# Tuning a minibinder against an HPt domain

The binder covers a mostly helical surface of an HPt domain-containing protein from Bacteroidia. Hydrophobic side chains run through this patch, with glutamates along one side and serines and a lysine along another.

Target sequence: MAYTDLNYLRNVTGGESEIIREMIELFISQIPEFSENMNNFLAEKKFLELGKEAHKAKSSVLVVGMEQLAKDLKTLQLLTLDGKGEETYADYVKEFDKQCNAAVDELKLELEKL

Starting binder, 69 residues: DKEVERLEKELEEIMRKNAGNPEIVELYKEFQKLLEAFMENEELKKMAPKLLKAFIRHVKSQIAAAENQ

The minibinder meets this surface with its second and third helices and the loop between them. Every structure and every shift in binding described here comes from computation, not experiment. Each trial mutates the current lead, the best design so far, and is judged against it. Residues belong to the binder unless marked as the target's.

## Trial 1: L27->Y, N41->Y, L51->W, F55->Y

What do three tyrosines and a tryptophan do to the starting design? They are expected to reduce affinity sharply, and the variant cannot be placed reliably on the target.

In the original loop, N41 hydrogen-bonds to target S60 and the backbone of target K56. L51 and F55 rest on target I19 and V12, while L27 grazes target N11. Larger side chains may not fit, but no single culprit can be identified.

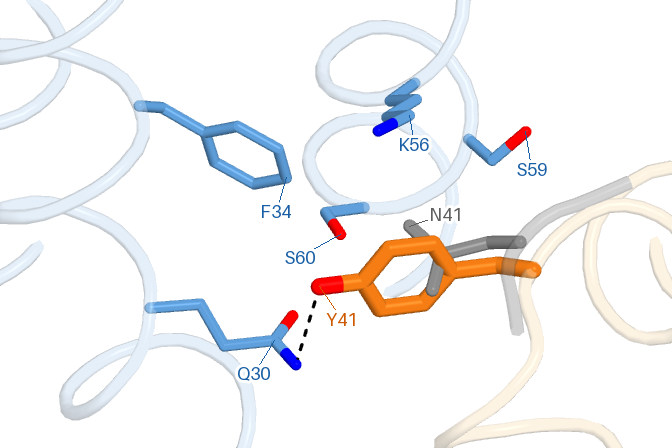
Binder N41->Y near target Q30, K56, S59 and S60, with the old side chain gray, the new one orange and target residues blue. Throughout, dashed lines are the polar contacts of just the one model drawn; the text counts only contacts that most of the models share.

## Trial 2: F38->V

What happens when a phenylalanine in helix 2 shrinks to valine? Predicted affinity is higher, and this becomes the current lead.

F38 lies against target M23 and V63, which valine only brushes. L51 shifts from target I19 to M23, and E43 and L44 each give up some packing. The contacts do not explain the gain, though the ring may have been crowding the interface.

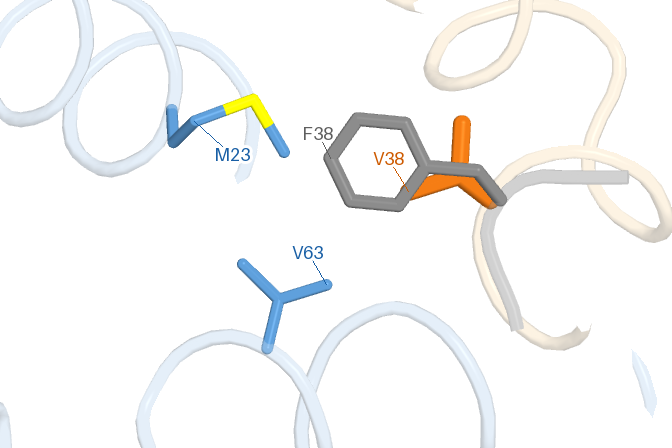
Binder F38->V with target M23 and V63.

## Trial 3: E30->K, F31->M, A54->Y, F55->T

How does the new lead respond to these mutations across both contacting helices? The set is predicted to be neutral and is not kept.

Y54 reaches much further than alanine, lying against target T13, E16, E18 and I19 and hydrogen-bonding to E18. K30 retains a backbone hydrogen bond with target Y8. Meanwhile, M31 and T55 give up aromatic packing on target V12, although T55 bonds to its backbone. Gains and losses may cancel.

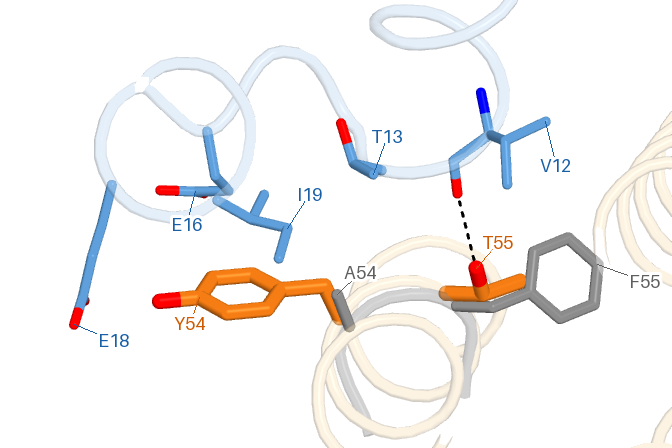
Binder A54->Y and F55->T with target V12, T13, E16, E18 and I19.

## Trial 4: E30->D, L34->A, E40->M, A54->N

What follows from shortening two side chains and replacing two others? Predicted affinity is much lower, so the lead stands.

L34 covers target Y8 and V63, whereas alanine packs on target V12 instead. D30 loses the backbone hydrogen bond with target Y8, and those from A37 and N41 to target S59 and K56 also vanish. M40 and N54 find contacts on target S59 and I19, but these may be poor compensation for the leucine and the lost bonds.

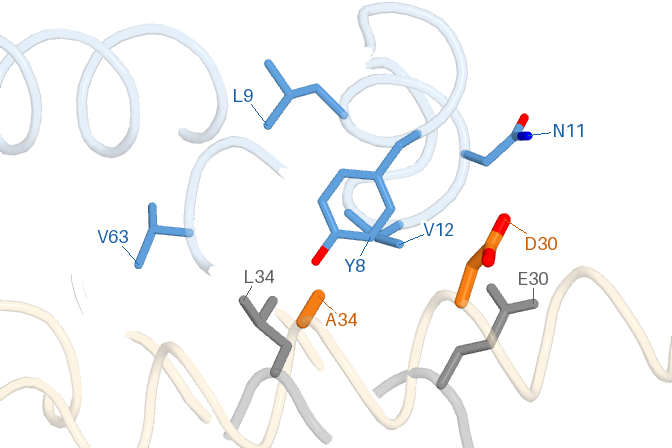
Binder L34->A and E30->D with target Y8, L9, N11, V12 and V63.

## Trial 5: E40->L, K50->N, A54->E, H58->T

How does the design fare with this set, mostly in helix 3? It is predicted to diminish binding greatly and is dropped.

N50 cannot maintain the lysine's salt bridge with target E22, and E54 brings a negative charge close to target E16. Both plausibly suit this acidic edge badly. T58 trades a hydrogen bond to the backbone of target N11 for one to target G14, while L40, like the glutamate, makes little contact.

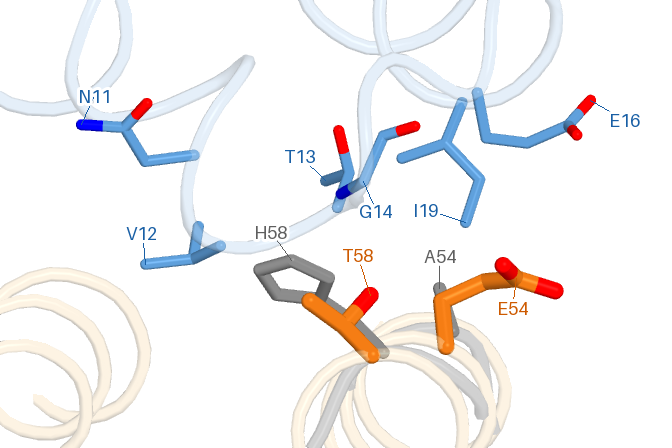
Binder H58->T and A54->E with target N11, V12, T13, G14, E16 and I19.

## Trial 6: E30->I, L44->F, R57->K, H58->N

What comes of two hydrophobic substitutions and two polar ones? Predicted affinity is about the same, and the lead is unchanged.

L44, early in helix 3, touches target L26 and S59. Phenylalanine spreads over target M23, L26, F27, Q30, S60 and V63. K57 preserves the salt bridge with target E16, and N58 mimics the histidine's contacts. Backbone hydrogen bonds with target Y8 disappear at I30 and L34, however, and the broader packing brings no net gain.

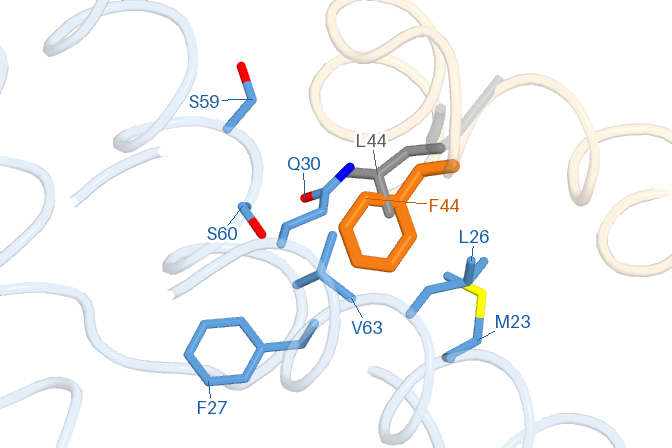
Binder L44->F with target M23, L26, F27, Q30, S59, S60 and V63.

## Trial 7: A37->Q, E43->K, M47->R, R57->I

What is the effect of rearranging the binder's charges and adding a glutamine? The combination is predicted to be strongly deleterious and is discarded.

K43 and R47 form new salt bridges with target E33 and E22, and Q37 hydrogen-bonds to target S59. But I57 loses the arginine's bridge to target E16, and N41 releases the backbone of target K56. These losses may outweigh the additions, though none is tested alone.

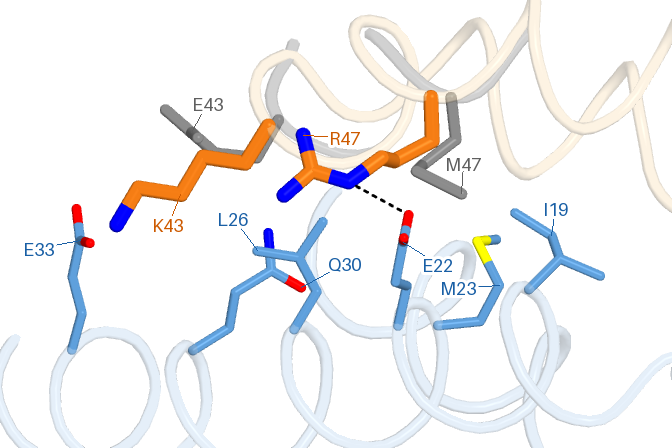
Binder M47->R and E43->K with target I19, E22, M23, L26, Q30 and E33.

## Trial 8: L34->Q, E40->P, E43->S, L51->F

How does the lead take a mix of polar and ring-shaped replacements? Affinity is expected to fall steeply, so none is retained.

Q34 still touches target Y8 but loses the backbone hydrogen bond and the packing on target V63. As with alanine in trial 4, this suggests that the site prefers leucine. F51 moves from target M23 to V12 and T13, and S43 rests on target L26. P40 adds little contact and could strain the end of helix 2.

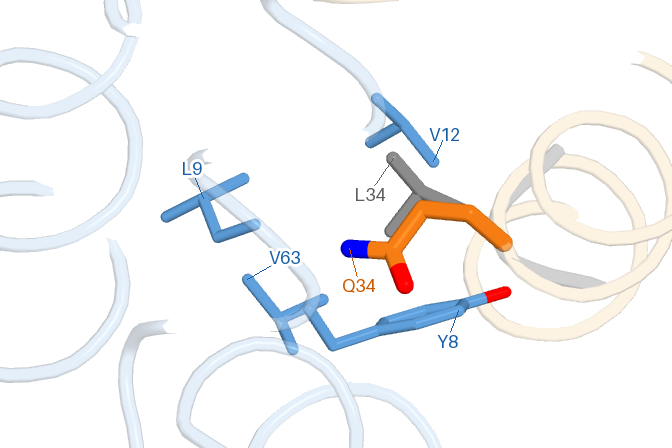
Binder L34->Q with target Y8, L9, V12 and V63.

## Trial 9: L27->Y, F31->Y, R57->L, H58->Y

What about three tyrosines together with a leucine? Predicted affinity is far lower, and the lead stays.

Y27 finds no stable partner, and Y31 packs on target V12 as phenylalanine did. Y58 lies against target N11, T13 and G14 without the histidine's hydrogen bond. L57 gives up the salt bridge with target E16, echoing trial 7 and suggesting that positive charge matters here.

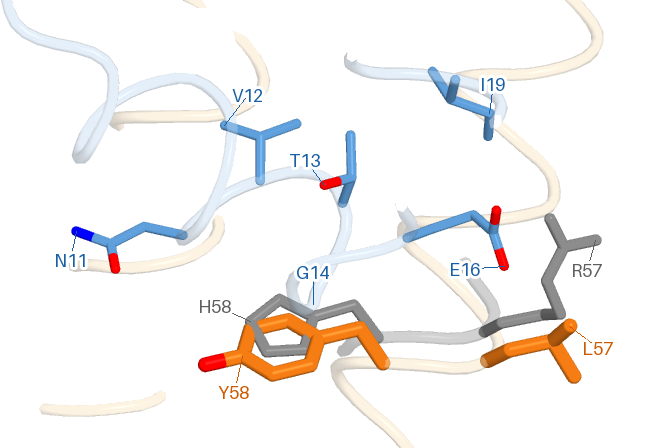
Binder H58->Y and R57->L with target N11, V12, T13, G14, E16 and I19.

## Trial 10: E30->Q, K33->V, M47->K, F55->H

What happens with two mutations in each contacting helix? They are predicted to boost binding, and all pass into the current lead.

K47 keeps the methionine's packing on target M23 and L26 while forming a salt bridge with target E22, a natural job for a long chain with a charged tip. H55 exchanges packing on target V12 for a hydrogen bond to its backbone. Q30 keeps its bond with target Y8 and packs against it, while V33 remains peripheral. K50 also gains a bridge to target E18. Better charge matching may contribute, but the credit belongs to the set.

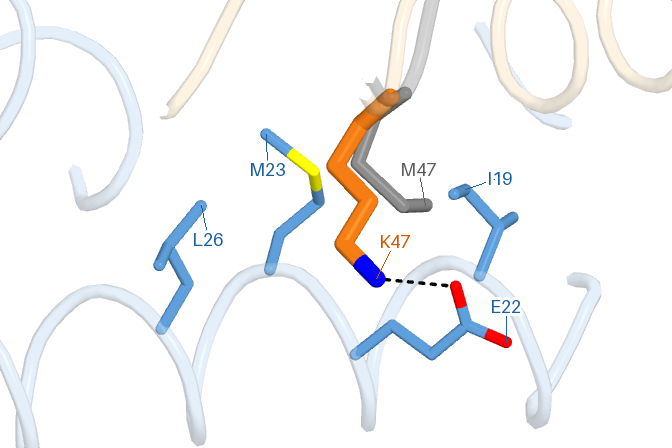
Binder M47->K with target I19, E22, M23 and L26.

## Trial 11: L44->F

What does this phenylalanine do on its own? It is predicted to be neutral and is not adopted here.

The ring again extends leucine's reach, to target M23, F27, Q30 and S60. Yet A37 and N41 lose their backbone hydrogen bonds with target S59 and K56, and E40 loses a salt bridge with target K58. The rearrangement may offset the extra packing.

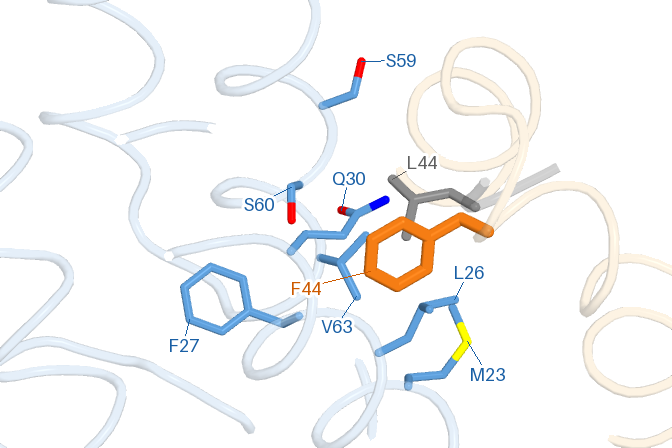
Binder L44->F with target M23, L26, F27, Q30, S59, S60 and V63.

## Trial 12: I24->V

Does removing one carbon from a helix 2 side chain matter? Predicted affinity is essentially unchanged, so I24 stays.

Neither residue makes lasting contact with the target, which probably explains the indifference.

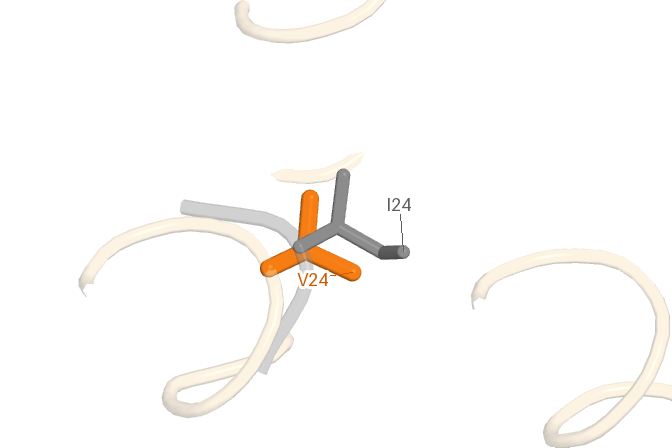
Binder I24->V, with no target residue close enough to draw.

## Trial 13: A37->P

How does a proline late in helix 2 fare? It is expected to leave affinity much as it was, and the lead holds.

Proline keeps alanine's packing and backbone hydrogen bond with target S59, and it also reaches target L62. E40 loses its bridge to target K58, perhaps balancing that addition.

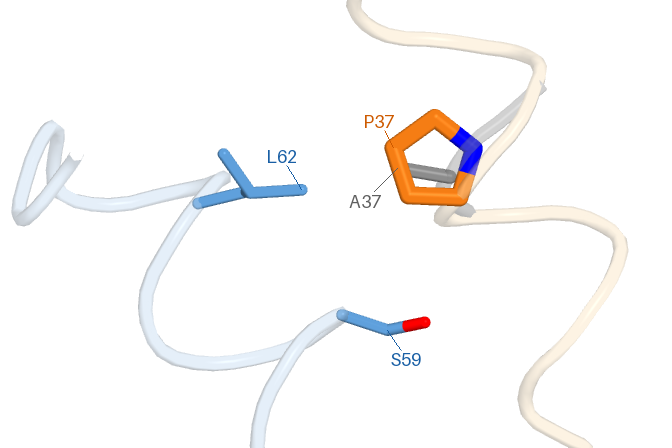
Binder A37->P with target S59 and L62.

## Trial 14: L11->I, F31->L, A37->P, L44->F

What if the proline and phenylalanine arrive together, with two further hydrophobic swaps? This combination is expected to enhance affinity and becomes the current lead.

P37 now packs on target S59, L62 and V63, and F44 covers its broad patch beside them. L31 takes over the packing on target V12, while I11, in helix 1, stays off the interface. Q30, V33 and L34 gain packing on target N11, Y8 and L9, although E40, N41 and H58 lose polar links. Since P37 and F44 are each neutral alone, the gain may come from their pairing, from the other mutations, or from both.

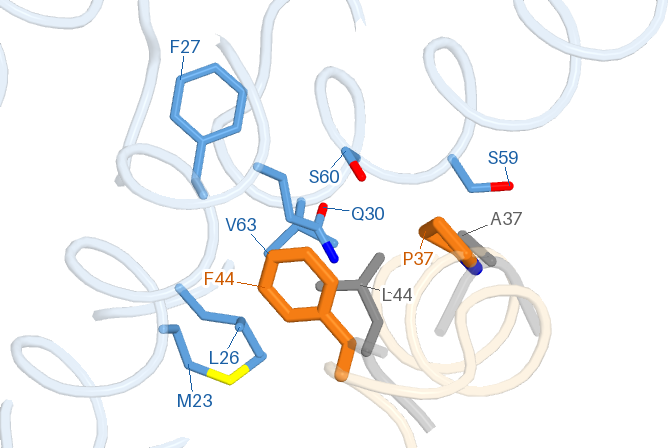
Binder L44->F and A37->P with target M23, L26, F27, Q30, S59, S60 and V63.

## Trial 15: Q30->M, N41->P, K47->R, K50->E

How does this lead respond to mutations in both contacting helices and their loop? Predicted affinity drops drastically, with no trustworthy bound arrangement, and the set is rejected.

In the lead, Q30 hydrogen-bonds to target N11 and N41 to target Q30, which methionine and proline side chains cannot reproduce. K47 pairs with target E22, and K50 with target E18 and E22. Reversing the charge at position 50 could cause repulsion, but without a reliable structure this remains an inference.

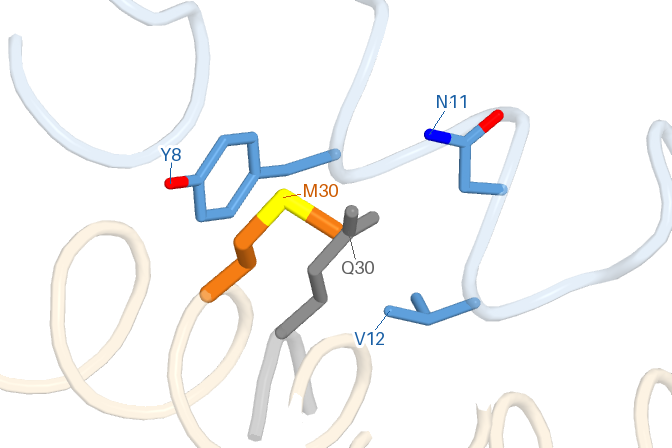
Binder Q30->M, laid onto the earlier design's pose, with target Y8, N11 and V12.

## Trial 16: K47->R

What does the arginine do by itself? No appreciable change in binding is predicted, and lysine stays.

R47 keeps the salt bridge with target E22 and the packing on target M23, adding target L26, while Q30 and F44 lose a little packing. Either basic residue seems suitable, so arginine alone is unlikely to explain trial 15.

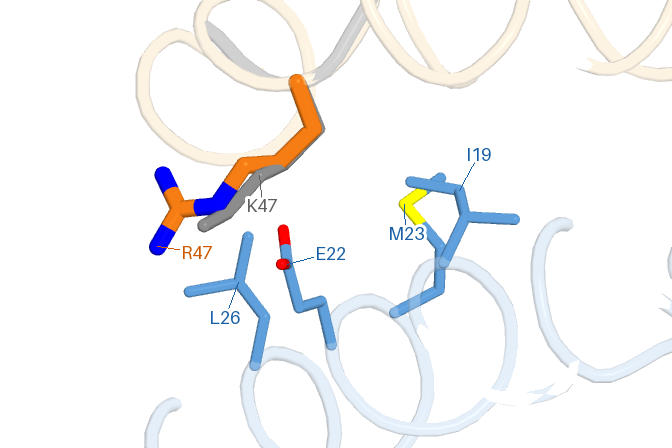
Binder K47->R with target I19, E22, M23 and L26.

## The resulting design

The best design overall comes from trial 14. It carries L11->I, E30->Q, F31->L, K33->V, A37->P, F38->V, L44->F, M47->K and F55->H. Its interface is modelled with confidence, and its predicted affinity is far higher than the starting binder's.

Final sequence: DKEVERLEKEIEEIMRKNAGNPEIVELYKQLQVLLEPVMENEEFKKKAPKLLKAHIRHVKSQIAAAENQ

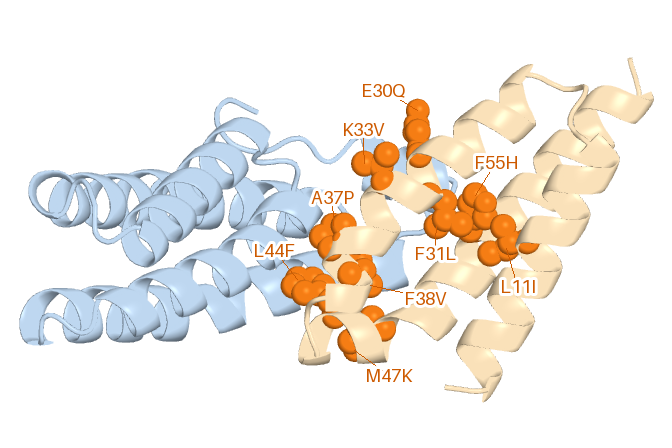
The whole final complex, with the target pale blue, the binder pale orange and the side chains that differ from the start as orange spheres.

## What this target wants from a binder

The predictions favor a well-fitted hydrophobic center. L31, L34 and L51 meet target V12, L9, V63 and I19, while P37 and F44 cover the region around target S59, L26 and F27, apparently helping only in combination with other mutations. Bulk is no virtue in itself: valine in place of phenylalanine at position 38 is the one predicted gain traced to a single mutation.

Along the acidic edge, the predictions favor basic residues at positions 47, 50 and 57, facing target E22, E18 and E16. At the rim, they favor polar side chains that can hydrogen-bond: Q30 to target N11, N41 to target Q30 and H55 to the backbone of target V12.

They argue against placing glutamate near the target's acidic edge, removing the charge at position 50 or 57, swapping L34 for a small or polar residue, and putting tyrosine at 27, an aromatic at 51, or tyrosine or proline at 41. These warnings all come from combined mutations, so each is less certain than the predicted outcome of its set.